The target was the UPF0102 protein CODIS_00140 from Gammaproteobacteria.

Target sequence: MIAKHLEYGQQAEQQALDFLQSRGLRLQERNFRCKTGEIDLVMRDAGTLVFVEVRFRQSNDFGRALETVTASKQRKLLATANRYIQMKRIDSACRFDIVALNGSGSTPMEWIKNAIQIAW

Starting nanobody, numbered sequentially along the chain: QVQLQESGGGLVQTGGSLRLSCKASGRTSDIIITAWSRQAPGKQREFVASIIWPINTTYYSGSVKGRFTVSRDNAKETVYLQMNDLKPEDSAVYYCAAMTFSEDDDSGEPSEYWGRGTQVTVSS

Computed backbone of the complex, before any changes:
Amino acid sequence: MIAKHLEYGQQAEQQALDFLQSRGLRLQERNFRCKTGEIDLVMRDAGTLVFVEVRFRQSNDFGRALETVTASKQRKLLATANRYIQMKRIDSACRFDIVALNGSGSTPMEWIKNAIQIAW
Amino acid sequence: QVQLQESGGGLVQTGGSLRLSCKASGRTSDIIITAWSRQAPGKQREFVASIIWPINTTYYSGSVKGRFTVSRDNAKETVYLQMNDLKPEDSAVYYCAAMTFSEDDDSGEPSEYWGRGTQVTVSS
């Protein structure tokens, strides 16, 4: 059901946010959007700006939530982050992280730091 | 579109240093990766180094790792290649390239843009 997937996505994003805050990160912005795409969470880890992609799959998709984002998605995330940095005049170090969840909120999260791995 | 202008090439002695610059202009917010490649006469063009915008993760070919450093000045939209401990085999035309993802392009495919190159000659 499309509405149920949207509800799970909102729950997953909130769980990811709570988890990252419990690890000491501070929220800067949620759901930043521009023409190239959307970034789920923008956080601060001390002086580093962290762009976070939250991945959620229903429990019947074995291991899918742990998959790295595709190269196509990574390009969109980078382009969107570039827009954010330009708009907000960011002058700090930046990185991309993935927080992956499977199924319900009781499913363990995986936090993958520095998840962008595009090679030329 | 994106235009790239390399500068900083020249003649240098073995063991010397040079710093190449690649200034980007145009739709620079579309750039996601900048890379340096080089081509010596009679050889195929080879990858040297790259840097991912905006996270500044860097990659190097084995032949230059430890001697060359790629970096980026976000405010000037310029990527640098610092080349130390230069050797005659580093002599080549050095090209700056950018991979972009355009918000105006419905294809969803990245584009590549290349500069005209700058000559580096390392003498014995």

All structures and effects described here came from computational prediction and may not reflect real binding.

With Ile52Thr/Ala97Gly/Pro110Tyr, the nanobody's predicted association with the target deteriorated sharply. The original side chains had rested against the target's Leu78, Trp120 and Arg75, respectively. Two mutations removed nonpolar surface and the third added bulk, but with no reliable pose for the variant, their effects could not be separated.

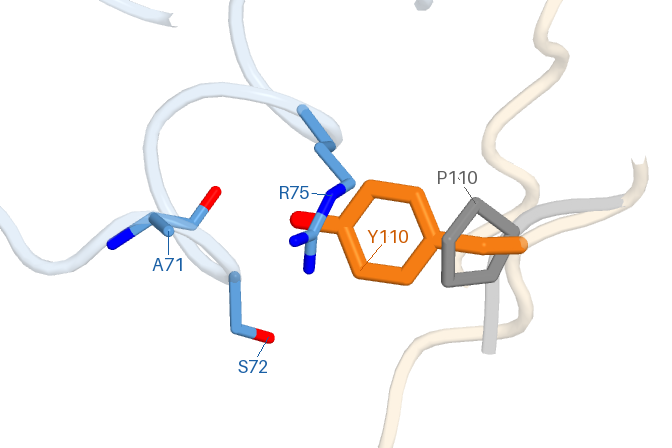
Pro110Tyr laid onto the earlier pose near target Ala71, Ser72 and Arg75, with the old side chain gray, the new one orange and target residues blue. Only one of the repeated predictions is pictured each time, with dashes for its possible hydrogen bonds; some don't hold up in repeat predictions, and the text doesn't count them.

Next came Ile33Trp/Tyr59Ala/Glu112Gln, and modelled binding worsened greatly. Ile33 in CDR1 had lain against the target's Ile118 and Trp120, Glu112 also met Trp120, and Tyr59 grazed the same terminal stretch. Tryptophan may have been too large for position 33, although the model settled on no complex that could show this.

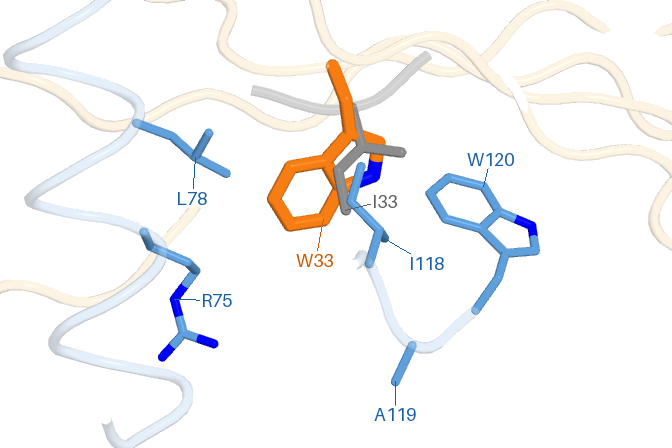
Ile33Trp with target Arg75, Leu78, Ile118, Ala119 and Trp120.

The Ile55Tyr/Glu103Trp/Asp104Glu variant's predicted affinity sank far below the baseline, the best design so far. Ile55 in CDR2 had nestled against target Cys94, Arg95, Phe96 and Ile116, and Glu103 in CDR3 had formed a salt bridge with target Arg83. Asp104 had no steady partner. Crowding and the lost charge pair were both plausible causes, but no dependable pose emerged.

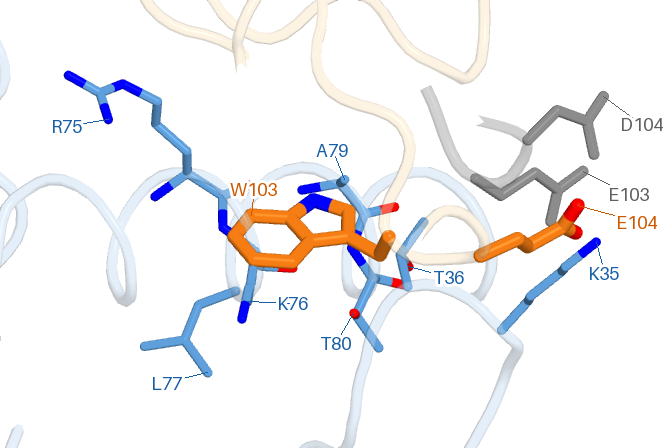
Glu103Trp/Asp104Glu laid onto the earlier pose near target Lys35, Thr36, Lys76 and Ala79.

With Tyr59Leu/Phe101Leu, the computed association weakened severely, and the binder's placement became uncertain. Phe101 in CDR3 had covered the target's Thr36, Lys76 and Ala79, whereas Tyr59 made only glancing contact. Both aromatic rings went together, so neither could be singled out.

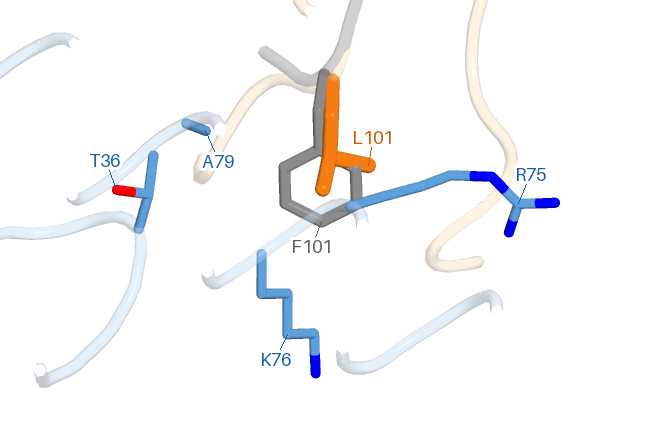
Phe101Leu laid onto the earlier pose near target Thr36, Arg75, Lys76 and Ala79.

The single mutation Met99Arg followed, and predicted binding improved greatly. Like methionine, this CDR3 arginine lay against the target's Trp120. Elsewhere, binder Phe47 reached Trp120, Ile55 reached target Leu78, and Ile33 traded target Ile118 for Ala119. Arginine can lay its long chain and flat charged end along an aromatic ring while offering hydrogen bonds, which may have suited this last residue of the target sequence. The variant became the baseline.

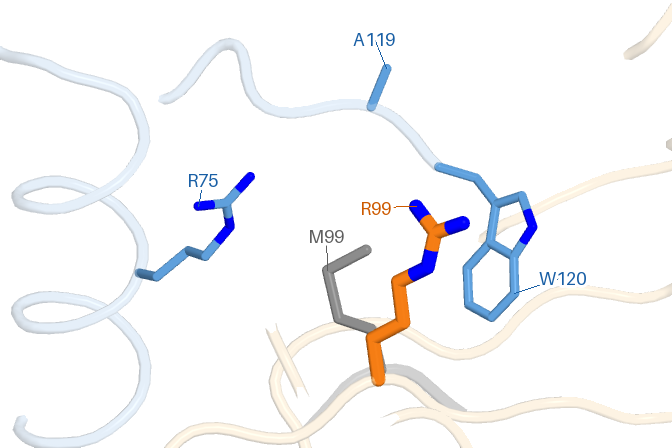
Met99Arg with target Arg75, Ala119 and Trp120.

The Ile33Tyr/Ile52Leu/Arg99Ser variant's expected affinity fell far below that baseline, with no credible pose. Ile33 and Arg99 had both touched the target's Trp120, while Ile52 met its Leu78 and Ile118. Giving up the arginine was a likely cost, though an aromatic ring at 33 or altered branching at 52 could also have spoiled the fit.

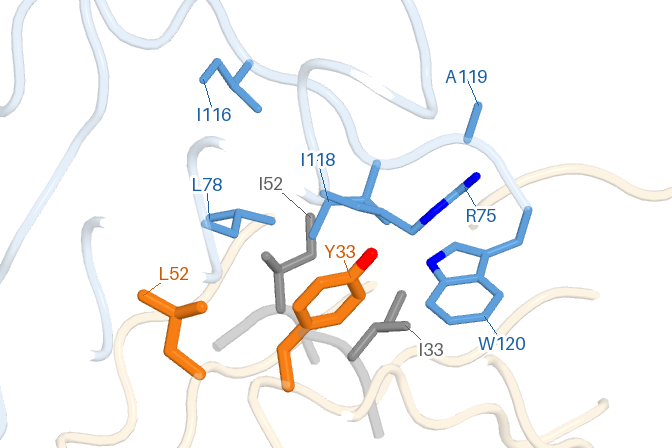
Ile33Tyr/Ile52Leu with target Leu78, Ile116, Ile118 and Trp120.

With Pro54Glu/Ala98Leu, the modelled association deteriorated drastically. Pro54 in CDR2 had sat on the target helix at Ala81, Asn82 and Ile85, and Ala98 had only brushed Trp120. Glutamate would bring charge to a largely nonpolar patch and loosen the loop, but no trustworthy structure was obtained to check that idea.

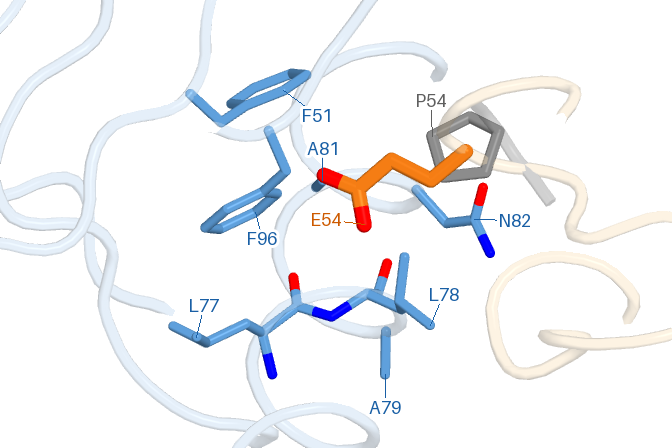
Pro54Glu laid onto the earlier pose near target Leu78, Ala81, Asn82 and Phe96.

For Ile32Gln/Ser50Asn/Phe101Leu, predicted binding was much worse, and the complex was poorly defined. Ile32 in CDR1 had pressed on the helix at target Arg75, Leu78 and Ala79, with Phe101 nearby on Lys76 and Ala79. Ser50 had hardly met Trp120. Polar glutamine was perhaps a poor cover for this helix face, though it was never tested alone.

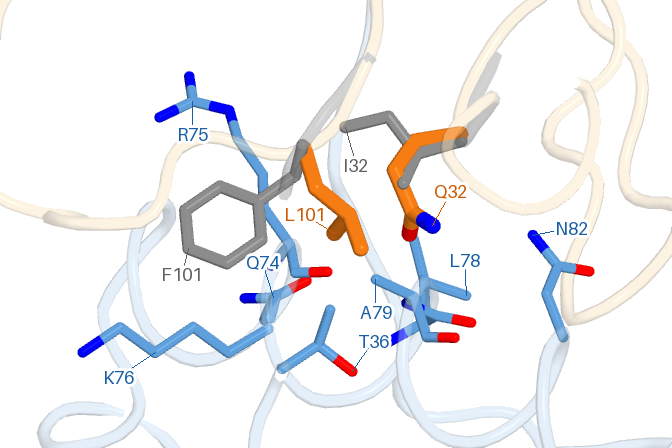
Ile32Gln/Phe101Leu laid onto the earlier pose near target Arg75, Lys76, Leu78 and Ala79.

The Gly108Lys/Glu112Asp variant's computed affinity dropped far beneath the baseline, again without a reliable pose. In CDR3, the backbone of Gly108 had hydrogen-bonded to target Arg75, and Glu112 had leaned on Trp120. Lysine may have been repelled by the basic helix, or the shorter aspartate may have fallen short of the tryptophan.

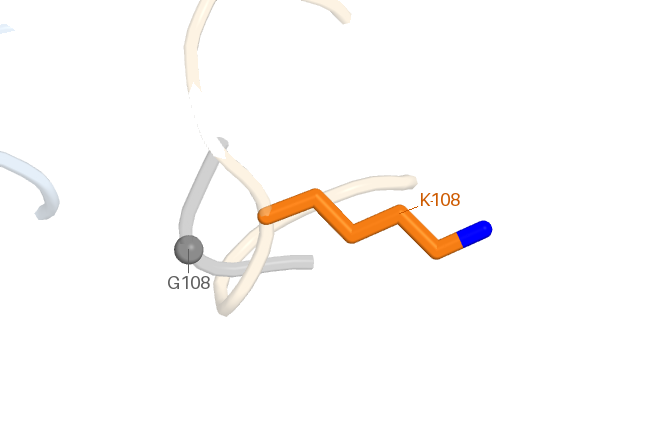
Gly108Lys, with no target residue near enough to be drawn.

With Ala35Val alone, the predicted association deteriorated steeply. This CDR1 position still touched the target's Trp120, but binder Ala97 lost that residue and Pro54 lost target Ile85. Ser29 gained a backbone hydrogen bond to target Asn82. The space around the tryptophan was apparently tight enough for two extra methyl groups to disturb it.

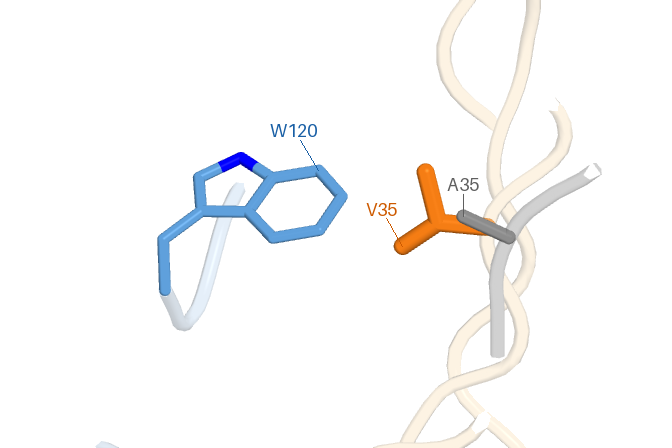
Ala35Val with target Trp120.

Then came Trp53Leu/Arg99Ala/Phe101Tyr, for which modelled binding worsened greatly. Trp53 had skimmed target Leu78 and Asn82, Arg99 had lain on Trp120, and Phe101 on Lys76 and Ala79. No convincing pose remained. The result again fitted a need for the long arginine, without isolating it.

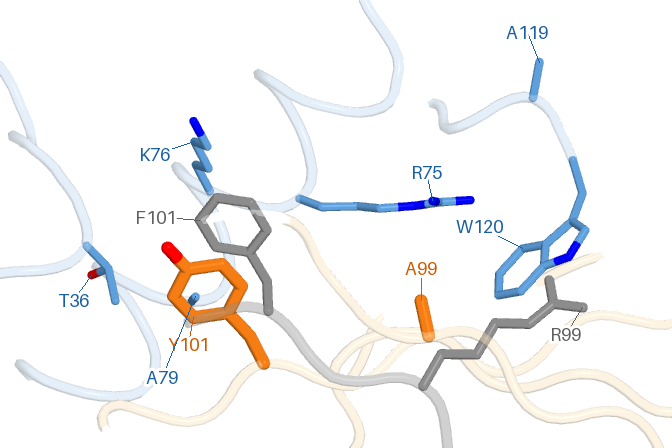
Phe101Tyr/Arg99Ala with target Thr36, Lys76, Ala79 and Trp120.

The Gly108Thr variant's predicted affinity stayed about level with the baseline. Threonine kept the backbone hydrogen bond to target Arg75, an interaction that needs no particular side chain. Glycine thus seemed dispensable here, but the mutation was not carried forward.

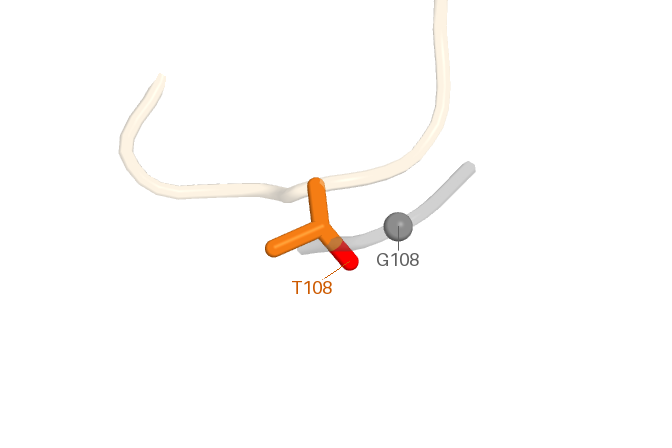
Gly108Thr, with no target residue within drawing range.

With Thr57Gln/Glu109Gln, the computed association improved. Thr57 in CDR2 had lacked a steady partner, whereas the longer glutamine hydrogen-bonded to the backbone of target Ile116. Position 109 had no lasting contact before or after. Binder Ser50 and Ser29 gained hydrogen bonds to target Ala119 and Gln86, and Pro54 reached Leu78, while Ile33, Phe47 and Ile52 each lost some packing on the target's tail. Gln57 offered the more direct explanation, though removing the charge at 109 may have contributed. Both mutations entered the baseline.

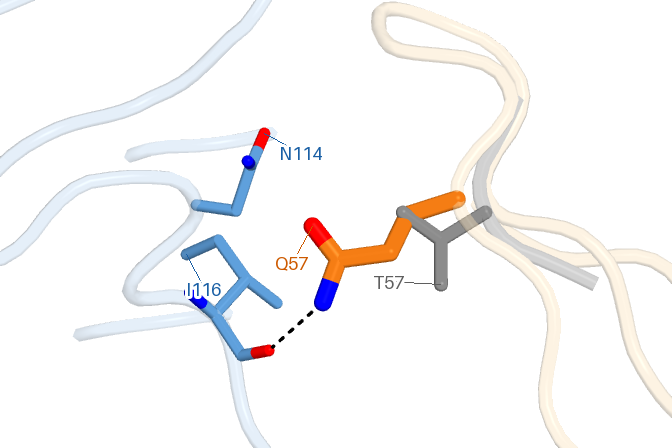
Thr57Gln with target Asn114 and Ile116.

For Ile55Leu/Phe101Val/Gly108Leu, predicted binding improved. Leu55 kept the target's Cys94, Arg95 and Ile116 and added Leu78 and Phe96, suggesting a better fit between helix and strand. Val101 retained only Ala79, but Leu108 picked up Thr36, which the phenylalanine had covered. Binder Pro54 gained target Ala81, and Glu103 lost packing against Arg83. Credit could not be divided, but a ring at 101 was evidently not essential in this combination, which became the baseline.

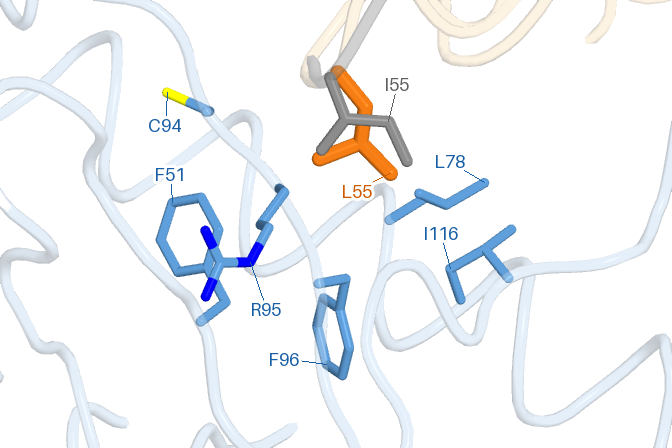
Ile55Leu with target Leu78, Cys94, Arg95, Phe96 and Ile116.

The Ile31Leu variant's expected affinity slipped below the baseline. This CDR1 residue kept its backbone hydrogen bond to target Asn82, yet binder Pro54 lost target Leu78 and Ala81. The effect seemed indirect, perhaps because isoleucine's branching helped position the neighbouring loops.

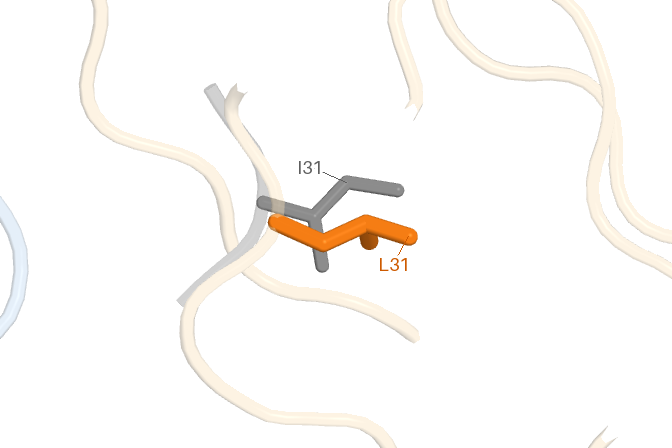
Ile31Leu, with no target residue close enough to show.

With Asp30Tyr/Ile31Ser, the modelled association deteriorated sharply. Tyr30 lay against target Ala79 and Asn82, where aspartate had only grazed Asn82, but Ser31 lost the backbone hydrogen bond to that residue. Binder Ser29 and Ser50 also lost their hydrogen bonds, and Tyr59 left target Ala119. New packing by Phe47, Pro54 and Asn56 apparently did not compensate, consistent with a supporting role for Ile31.

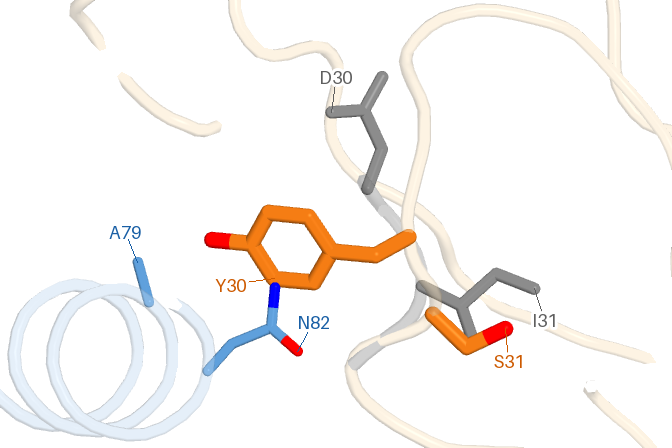
Asp30Tyr/Ile31Ser near target Ala79 and Asn82, with the old binder laid onto the new pose.

For Ala98Leu/Leu108Asp, predicted binding worsened. Position 98 still scarcely touched the target's Trp120, while Asp108 exchanged packing on Thr36 for a backbone hydrogen bond to Arg75. Binder Ser29 and Ser50 lost their hydrogen bonds and Ile33 lost target Ile118, although Phe47, Ile52 and Pro54 gained packing. The contacts did not reveal which mutation mattered more.

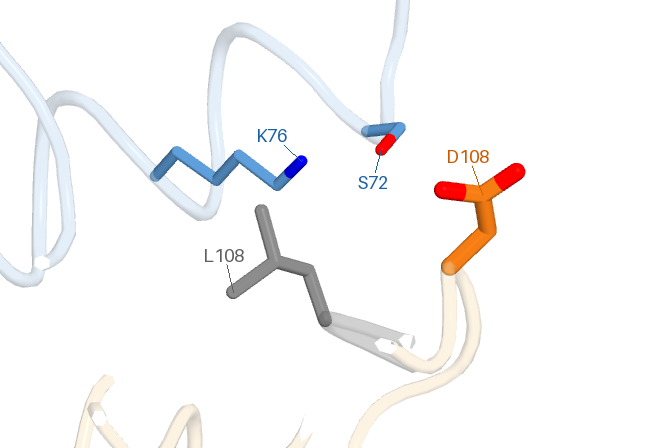
Leu108Asp near target Ser72 and Lys76, with the old binder laid onto the new pose.

The best design overall therefore carried Ile55Leu/Thr57Gln/Met99Arg/Phe101Val/Gly108Leu/Glu109Gln, and was predicted to bind far better than the starting nanobody, with a confidently modelled interface.

Final sequence: QVQLQESGGGLVQTGGSLRLSCKASGRTSDIIITAWSRQAPGKQREFVASIIWPLNQTYYSGSVKGRFTVSRDNAKETVYLQMNDLKPEDSAVYYCAARTVSEDDDSLQPSEYWGRGTQVTVSS

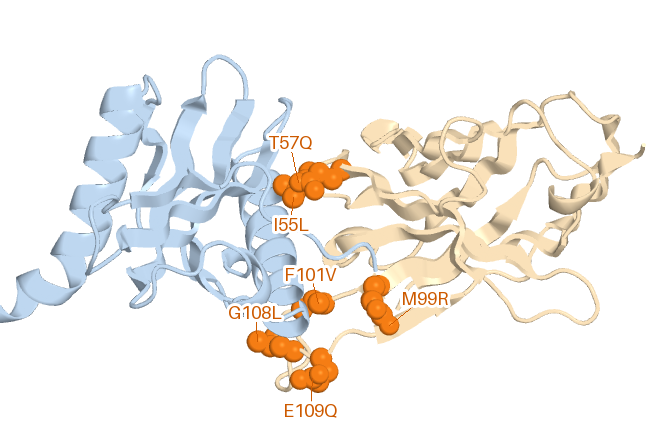
The final complex, with the target pale blue, the binder pale orange and side chains that differ from the start as orange spheres.

The predictions favored a close fit around the target's Trp120, supplied by binder Ile33, small alanines at 35 and 97, Glu112 and Arg99. That arginine was the only isolated gain, and in the final model it also hydrogen-bonded to the tryptophan's backbone, despite lying near the like charge of target Arg75. Along the target's helix and adjoining strand, they favored modest nonpolar side chains: Ile32, Ile52, Pro54 and Leu55 around Leu78, Val101 on Ala79, Pro110 on Arg75, and Leu108 on nearby Thr36. Polar partners completed the interface, with binder Ser50, Gln57 and Tyr59 bonding to the backbone of the target's tail, the CDR1 backbone to Asn82 and Gln86, and Glu103 pairing with Arg83.

The clearest things to avoid were extra bulk at binder position 35 and replacement of Ile31. Aromatic rings at 33 or 55, polar residues at 32, 52 or 54, short side chains at 99 and charges at 108 were also disfavored, although that evidence came only from combined mutations.